# Tracing mutations in a nanobody against a RelE/ParE family toxin

The target is a type II toxin-antitoxin system RelE/ParE family toxin from Sphingomonas sp., possibly one domain of it: MKIVWTPVAEVDRDRIWMFLAEQSVVGADKVEARLHQRLESLRGVPRQGRPIAEGRRELSIPDIQLRVIYRIAPEENAVRILRLWSTRQNREGP

The starting binder is a 114-residue nanobody (VHH): QVQLVESGGGLVQVGGSLRLSCVVSGSISSGYRLGWYRQAPGKRREMVADIGSGGGAYYAGSVKGRFTISRDNAKKTSYLQMNNVKPEDTGVYYCRLLGAVEYWGQGTQVTVSS

Predicted structure:
Amino acid sequence: MKIVWTPVAEVDRDRIWMFLAEQSVVGADKVEARLHQRLESLRGVPRQGRPIAEGRRELSIPDIQLRVIYRIAPEENAVRILRLWSTRQNREGP
Amino acid sequence: QVQLVESGGGLVQVGGSLRLSCVVSGSISSGYRLGWYRQAPGKRREMVADIGSGGGAYYAGSVKGRFTISRDNAKKTSYLQMNNVKPEDTGVYYCRLLGAVEYWGQGTQVTVSS
């Protein structure tokens, strides 16, 4: 399956990187690379995230303190990334 | 294989402007970051600017307000608009792509003359 980022999720991703980069650009870049690797696993095993409301799924990545909200779109042969949020800053999620 | 090719470097007078381009070729997943770094003689390579796939731009303090990073995802290209250049902006400018791993271009020389 392909990974498709929504515009909102791409903005989420940029904001998280910029927040981390204020402390350490090297650290922000490591989180970015780890996120990339983790999302590649969704292409092969799209159901690995836990089901949540409205047909969405949540993938937790605890080592970088991120959660990914996504939907499987079989008609598009895609995993659609809907939101990305940090457990450091936002306990409520999107 | 991902390759990065910088262009647009050259000689520019103090207070002038220059636009650098970086073209990405090869096959890569979407969602990568594009950045510009520079290295002056005798100094360490430093970040100048970085832009995420969502268009969020980040700048080093020394260039904030003078330089603008942008990207055209359809052309797989990033741009660095350098305005009001100063002698300290002289150096080799490198394009960087960050995906799962990091890629660098060969660099383009920018020389600011008085």
């Amino acid at each position: 399956m392909k990974i498709v980022w929504t515009p909102v999720a791409e903005v989420d991703r940029d904001r998280i990187w910029m927040f981390l980069a204020e402390q350490s650009v090297v650290g922000a870049d490591k989180v970015e690379a780890r996120l990339h690797q983790r999302l590649e696993s969704l292409r092969g095993v799209p159901r690995q995230g836990r089901p949540i409301a409205e047909g969405r799924r949540e993938l937790s990545i605890p080592d970088i303190q991120l959660r990914v909200i996504y939907r499987i779109a079989p008609e598009e042969n895609a995993v659609r990334i809907l939101r990305l949020w940090s457990t450091r800053q936002n306990r409520e999620g999107p | 294989q991902v390759q990065l090719v910088e262009s647009g470097g050259g000689l520019v007078q103090v207070g002038g402007s220059l636009r650098l381009s970086c073209v990405v070729s090869g096959s890569i997943s979407s969602g990568y970051r594009l950045g510009w770094y520079r290295q002056a003689p005798g100094k360490r390579r430093e970040m100048v600017a970085d832009i995420g796939s969502g268009g969020g731009a980040y700048y080093a303090g020394s260039v904030k307000g003078r330089f603008t990073i942008s990207r055209d995802n359809a052309k797989k290209t990033s741009y660095l608009q350098m305005n009001n250049v100063k002698p300290e902006d002289t150096g080799v400018y490198y394009c960087r792509l960050l995906g799962a791993v990091e890629y660098w271009g060969q660099g383009t020389q920018v020389t600011v003359s008085s």

The site lies mainly on the target's helices, from E10 to H36, bordered by strand residues I3 and W5. It mixes acidic side chains (D14, D29, E32) with nonpolar ones (W17, M18, A21). Nanobody residues are numbered sequentially rather than by an antibody scheme.

All structures and binding effects here are computed and would need experiments to confirm them. Each candidate was made from, and compared with, the current lead, initially the starting nanobody.

## A57→H

Binder A57, in CDR2, only grazed target M18. A57→H was evaluated for its effect on binding, and the prediction was unfavorable, so it was dropped. Histidine grazed M18 just as alanine had, leaving the loss unexplained by contacts.

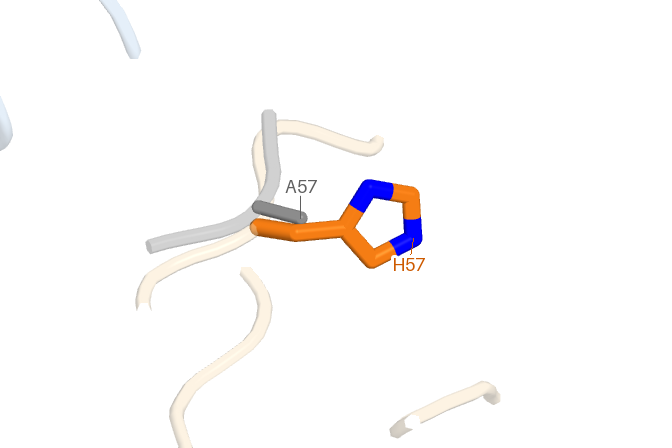
A57→H, with no target residue near enough to draw; close-ups show old side chains in gray, new ones in orange and target residues in blue. Throughout, dashed lines are the polar contacts of just the one model drawn; some don't hold up in repeat predictions, and the text doesn't count them.

## S30→D/S53→T

Binder S30, in CDR1, brushed target I3, W5 and H36, while S53, in CDR2, brushed target E10 and D14. Following S30→D/S53→T, the modelled complex was about equally stable, and the lead was unchanged. Aspartate reached only H36 and threonine kept serine's light contacts, although binder Y58 gained a hydrogen bond to the target's A21 backbone. Both positions seemed peripheral in this pose.

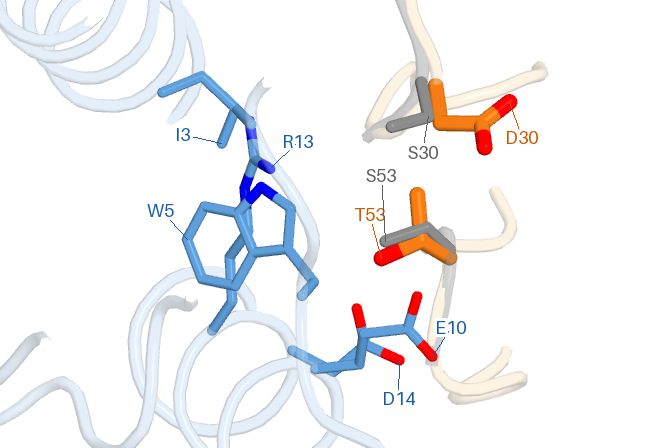
S30→D/S53→T beside target I3, W5, E10, R13 and D14.

## Y58→L

Binder Y58, in CDR2, rested against target W17 and A21. When it came to Y58→L, predicted binding got worse, and tyrosine stayed. Leucine contacted W17, M18 and A21, but binder framework residue M47 lost its contact with W17. A broad aromatic ring may suit this surface better than a branched chain.

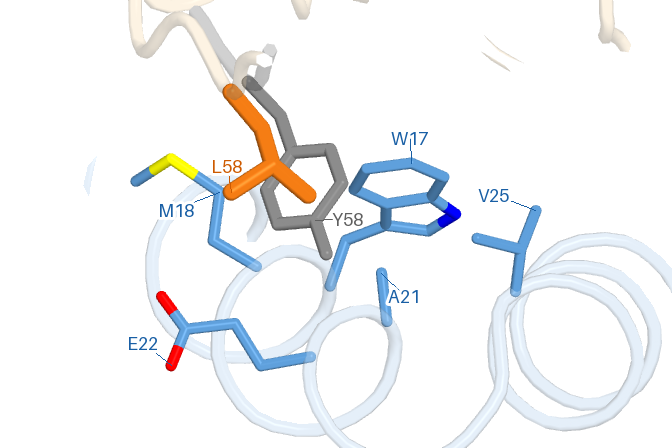
Y58→L beside target W17, M18 and A21.

## Y32→Q/Y58→S

Binder Y32, in CDR1, had no consistent target contact, whereas Y58 lay on target W17 and A21. Carrying Y32→Q/Y58→S, the binder was predicted to be greatly impaired, and the pair was discarded. Glutamine skimmed target R13 and H36, and serine skimmed W17 and M18. Despite new contacts from binder S30, D50 and S53, M47 left target W17 and V25, and R33 left target E32. Lost nonpolar packing is a plausible cause, though Y32→Q may have contributed.

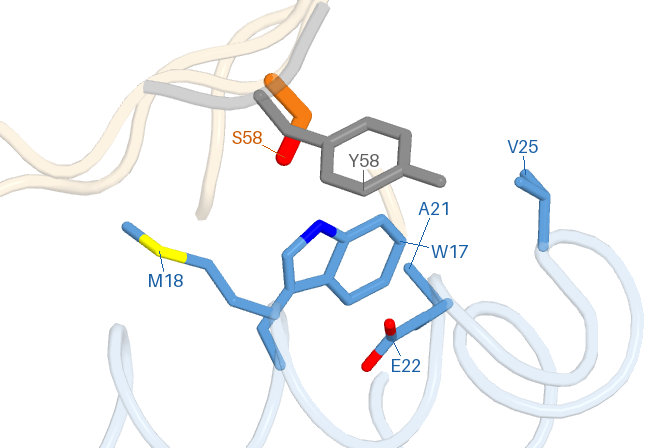
Y58→S beside target W17, M18 and A21.

## R33→Y

Binder R33, in CDR1, formed a salt bridge with target D14 and leaned on W17 and E32. Predicted binding with R33→Y worsened sharply, and arginine was retained. The variant could not be placed reliably on the target. Tyrosine cannot supply the positive charge that this acidic neighborhood probably requires.

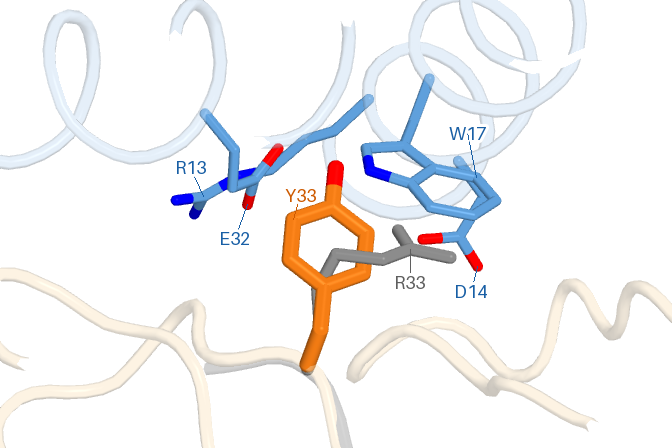
R33→Y, overlaid on the lead's pose, with target R13, D14, W17 and E32.

## G31→A/G56→V

Binder G31, in CDR1, hydrogen-bonded through its backbone to target R13 and H36, and G56, in CDR2, did likewise to target D14. G31→A/G56→V was evaluated, and the computed call was favorable, making this candidate the current lead.

Alanine lost those bonds and only brushed target W5 and R13. Valine kept its backbone bond and added packing against D14 and M18. Binder Y58 also reached M18, while M47 lost W17 and V25. Covering the methionine with nonpolar side chains could explain the gain, but neither mutation was tested alone.

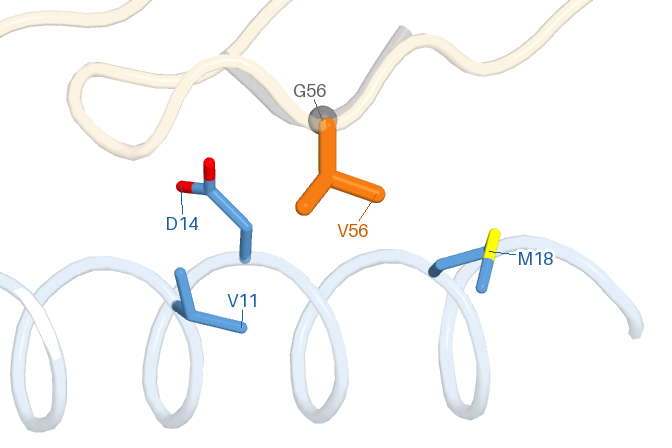
G56→V beside target V11, D14 and M18.

## S30→G/S53→G

In the new lead, binder S30 grazed target H36, and the backbone of S53 bonded to target D14. Following S30→G/S53→G, the complex was predicted to be about as stable, so both serines stayed. G30 made no lasting contact, and G53 only skimmed E10 and D14. Neither serine appeared to contribute much.

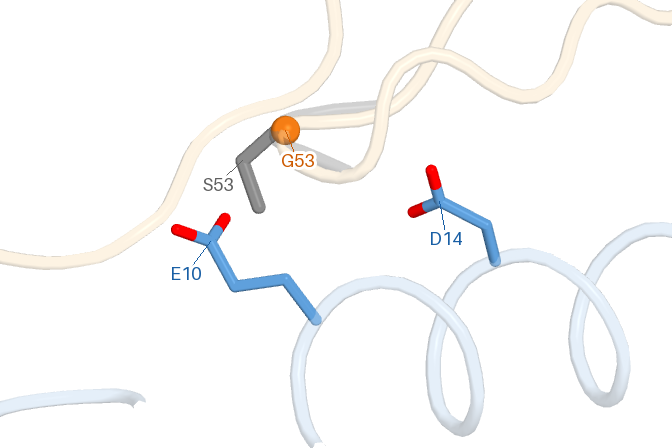
S53→G beside target E10 and D14.

## G55→L

Binder G55, in CDR2, made a backbone hydrogen bond to target D14. As for G55→L, predicted binding stayed roughly where it was, and the mutation was not adopted. The bond survived, and binder V56 gained contact with target R15. Leucine itself added no packing, suggesting that this position works through its backbone.

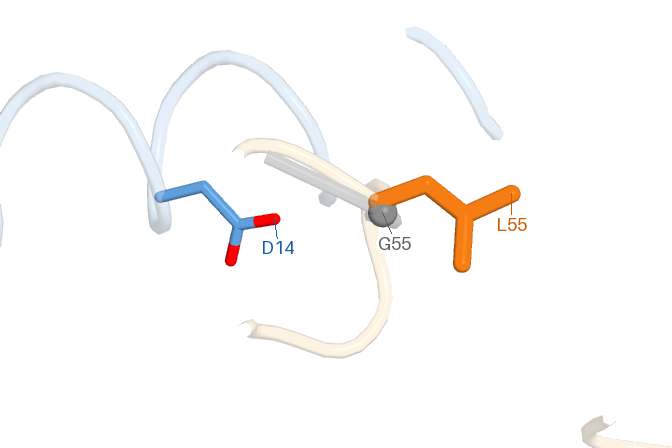
G55→L beside target D14.

## A31→Y

Binder A31 made only glancing contact with target W5 and R13. Carrying A31→Y, the binder was improved in predicted binding and became the current lead.

Tyrosine packed against target W5, E10 and R13 and hydrogen-bonded to D14, while binder S30 gained a bond to the target's I3 backbone. The ring probably filled space that alanine had left empty, with its hydroxyl suited to the polar surroundings. As a single mutation, it could be credited with the gain.

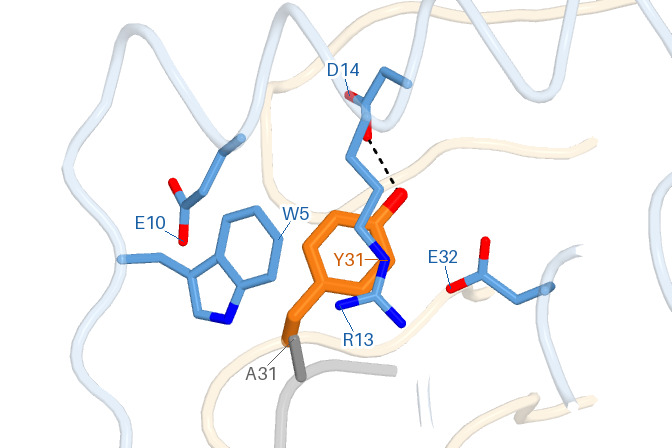
A31→Y among target W5, E10, R13 and D14.

## D50→F

Binder D50, in CDR2, sat against target W17. Predicted binding with D50→F worsened greatly, and aspartate was kept. Phenylalanine contacted D14 and W17, but the pose shifted. Binder Y31 lost W5 and E10, S30 lost its bond to I3, and R33 gained a salt bridge with target E32 while approaching the like-charged R13. The ring was probably too bulky for the original arrangement.

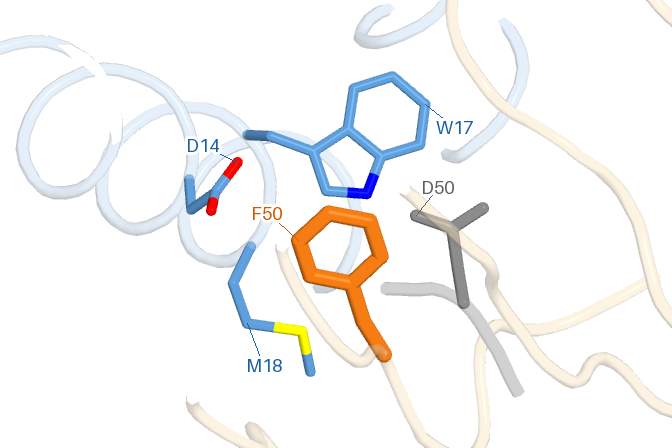
D50→F beside target D14, W17 and M18.

## G54→D

Binder G54, in CDR2, offered a backbone hydrogen bond to target D14. G54→D was assessed, and the prediction was strongly unfavorable, ruling it out. No dependable binding pose emerged. Any side chain might crowd this loop, and a negative one would also face the target's acidic E10 and D14.

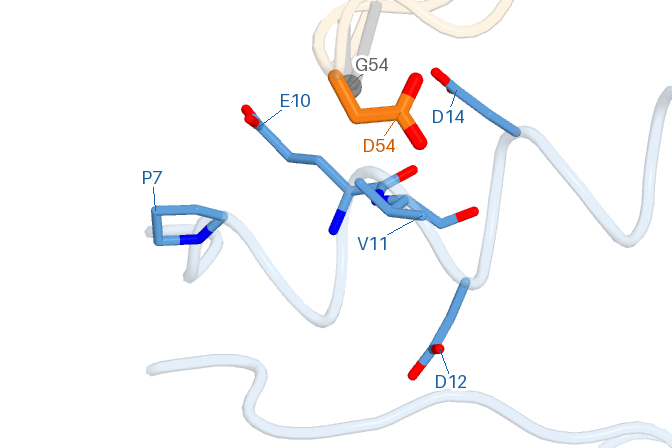
G54→D, overlaid on the lead's pose, near target E10, V11 and D14.

## Y31→I/V56→Y

Binder Y31 engaged target W5, E10, R13 and D14, while V56 contacted D14 and M18. Following Y31→I/V56→Y, the modelled complex was far less stable, and the lead stood.

Y56 kept valine's contacts, added target V11 and hydrogen-bonded to R15, and binder Y32 reached target R13 and E32. Isoleucine, however, held no steady contact, and binder S30 and L98 lost target I3 and D29, respectively. Losing Y31 probably outweighed the additions, although the pairing left Y56's own effect unknown.

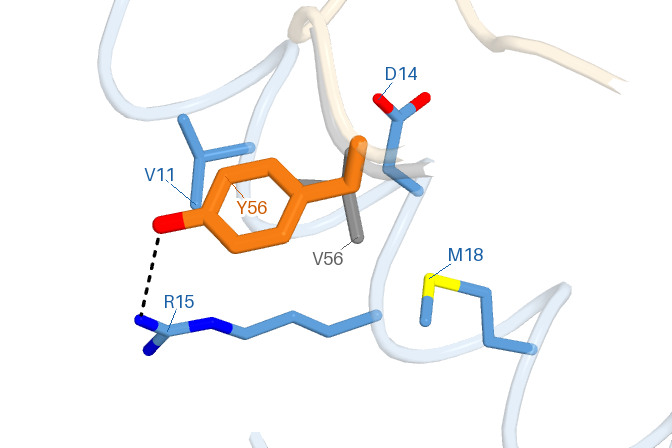
V56→Y beside target V11, D14, R15 and M18.

## R33→W/Y58→M

Binder R33 paired with target D14 and touched W17. Y58 now covered target W17, M18, A21 and E22 and bonded to the A21 backbone. With R33→W/Y58→M, predicted binding got much worse, and neither was kept. Tryptophan packed against D14, W17 and M18 without a salt bridge, while methionine lost W17 and the hydrogen bond. Binder S30 also lost its bond. Either mutation could be responsible, since both positions had already proved sensitive.

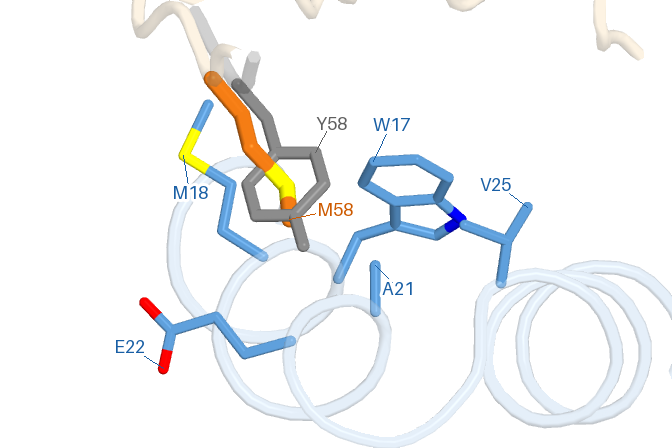
Y58→M beside target W17, M18, A21 and E22.

## Y31→K/A100→I

Binder Y31 lay among target W5, E10, R13 and D14, and A100, in CDR3, rested on target H36. Carrying Y31→K/A100→I, the binder was severely impaired in predicted binding and was set aside. Its position on the target was too uncertain to read contacts from. Removing the ring or crowding H36 might each have contributed.

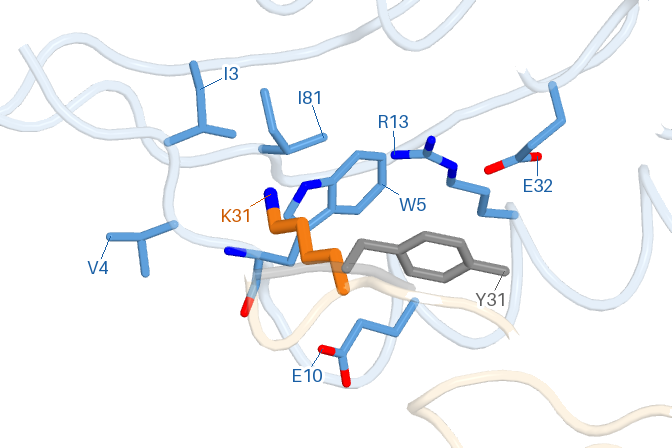
Y31→K, overlaid on the lead's pose, near target W5, E10, R13 and E32.

## G54→L/R96→N

Binder G54 bonded to target D14, and R96, in CDR3, formed a salt bridge with target D29. Predicted binding with G54→L/R96→N worsened markedly, so both were rejected. Again there was no trustworthy pose. The result fitted a need for glycine at 54, but removing arginine's charge was an inseparable second cause to consider.

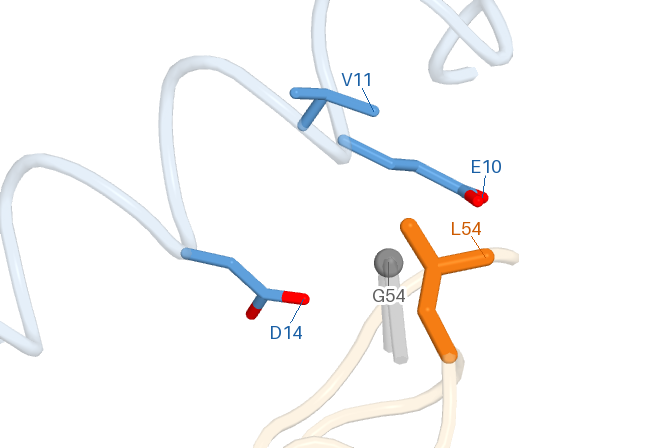
G54→L near target E10, V11 and D14.

## S53→H

Binder S53 now packed against target E10. S53→H was evaluated, and the computed call was neutral, leaving serine in place. Histidine kept the E10 contact and made a backbone bond to D14. An extra hydrogen bond evidently need not raise predicted affinity.

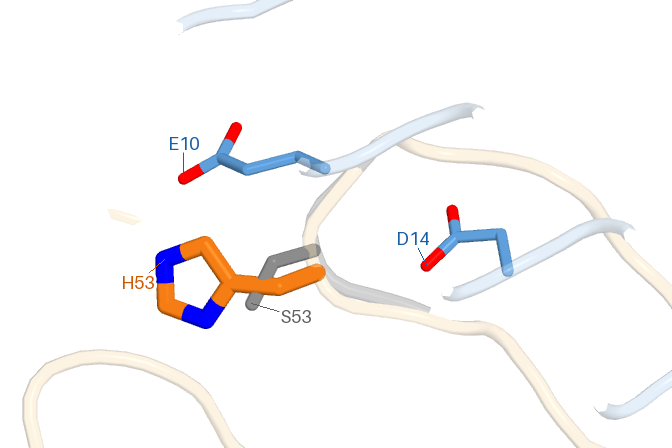
S53→H beside target E10 and D14.

## Y31→Q/R96→F

Binder Y31 contacted target W5, E10, R13 and D14, and R96 paired with target D29. Following Y31→Q/R96→F, the complex was predicted to be less stable, and the lead was retained. Glutamine kept W5 and hydrogen-bonded to E10 but lost R13 and D14. Phenylalanine merely brushed D29, and binder S30 lost its bond to I3. Both mutations removed interactions, so the cost may have been shared.

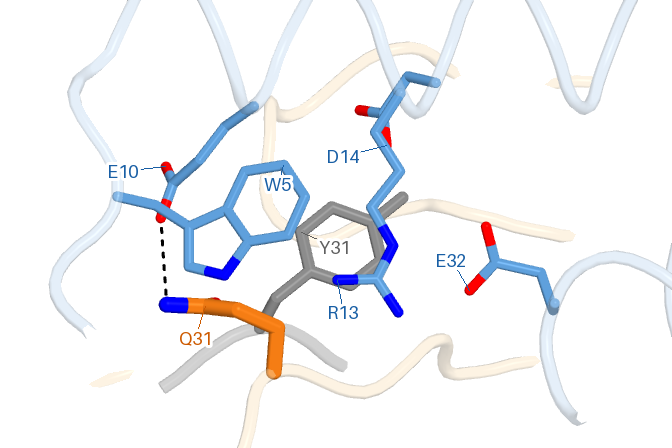
Y31→Q beside target W5, E10, R13 and D14.

## The final design

The best design carried G31→Y/G56→V relative to the start. It was predicted to bind far better, with a confidently modelled interface.

Final sequence: QVQLVESGGGLVQVGGSLRLSCVVSGSISSYYRLGWYRQAPGKRREMVADIGSGGVAYYAGSVKGRFTISRDNAKKTSYLQMNNVKPEDTGVYYCRLLGAVEYWGQGTQVTVSS

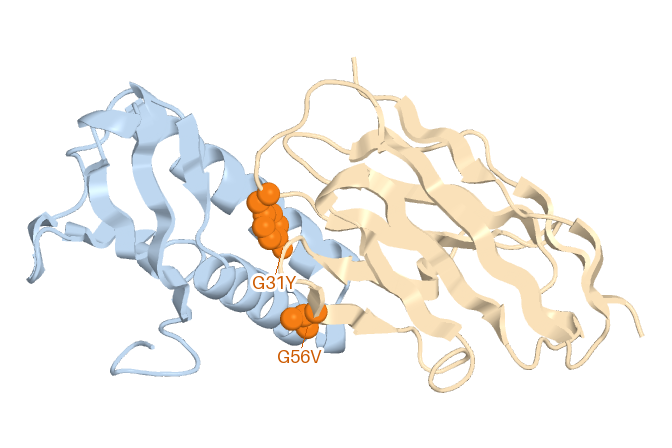
The final complex, with the target pale blue, the binder pale orange and the side chains that differ from the start as orange spheres.

## What this target wants

The predictions favor a binder organized around target D14, with a salt bridge from R33, a hydrogen bond from Y31 and backbone bonds from CDR2 positions 54 to 56. Nonpolar packing flanks this center: binder Y31 covers target W5, while V56 and Y58 cover M18 and the latter extends over W17 and A21. Tyrosine is preferred at 31 and 58, arginine at 33 and glycine at 54. Valine at 56 and arginine at 96, opposite target D29, also look worth keeping, though they were changed only in pairs.

Binder positions 30, 53 and 55 tolerated the substitutions tried, without predicted benefit. The predictions argue against a large ring at 50, histidine at 57, an added side chain at 54, and trading the interface arginines' charge for aromatic bulk.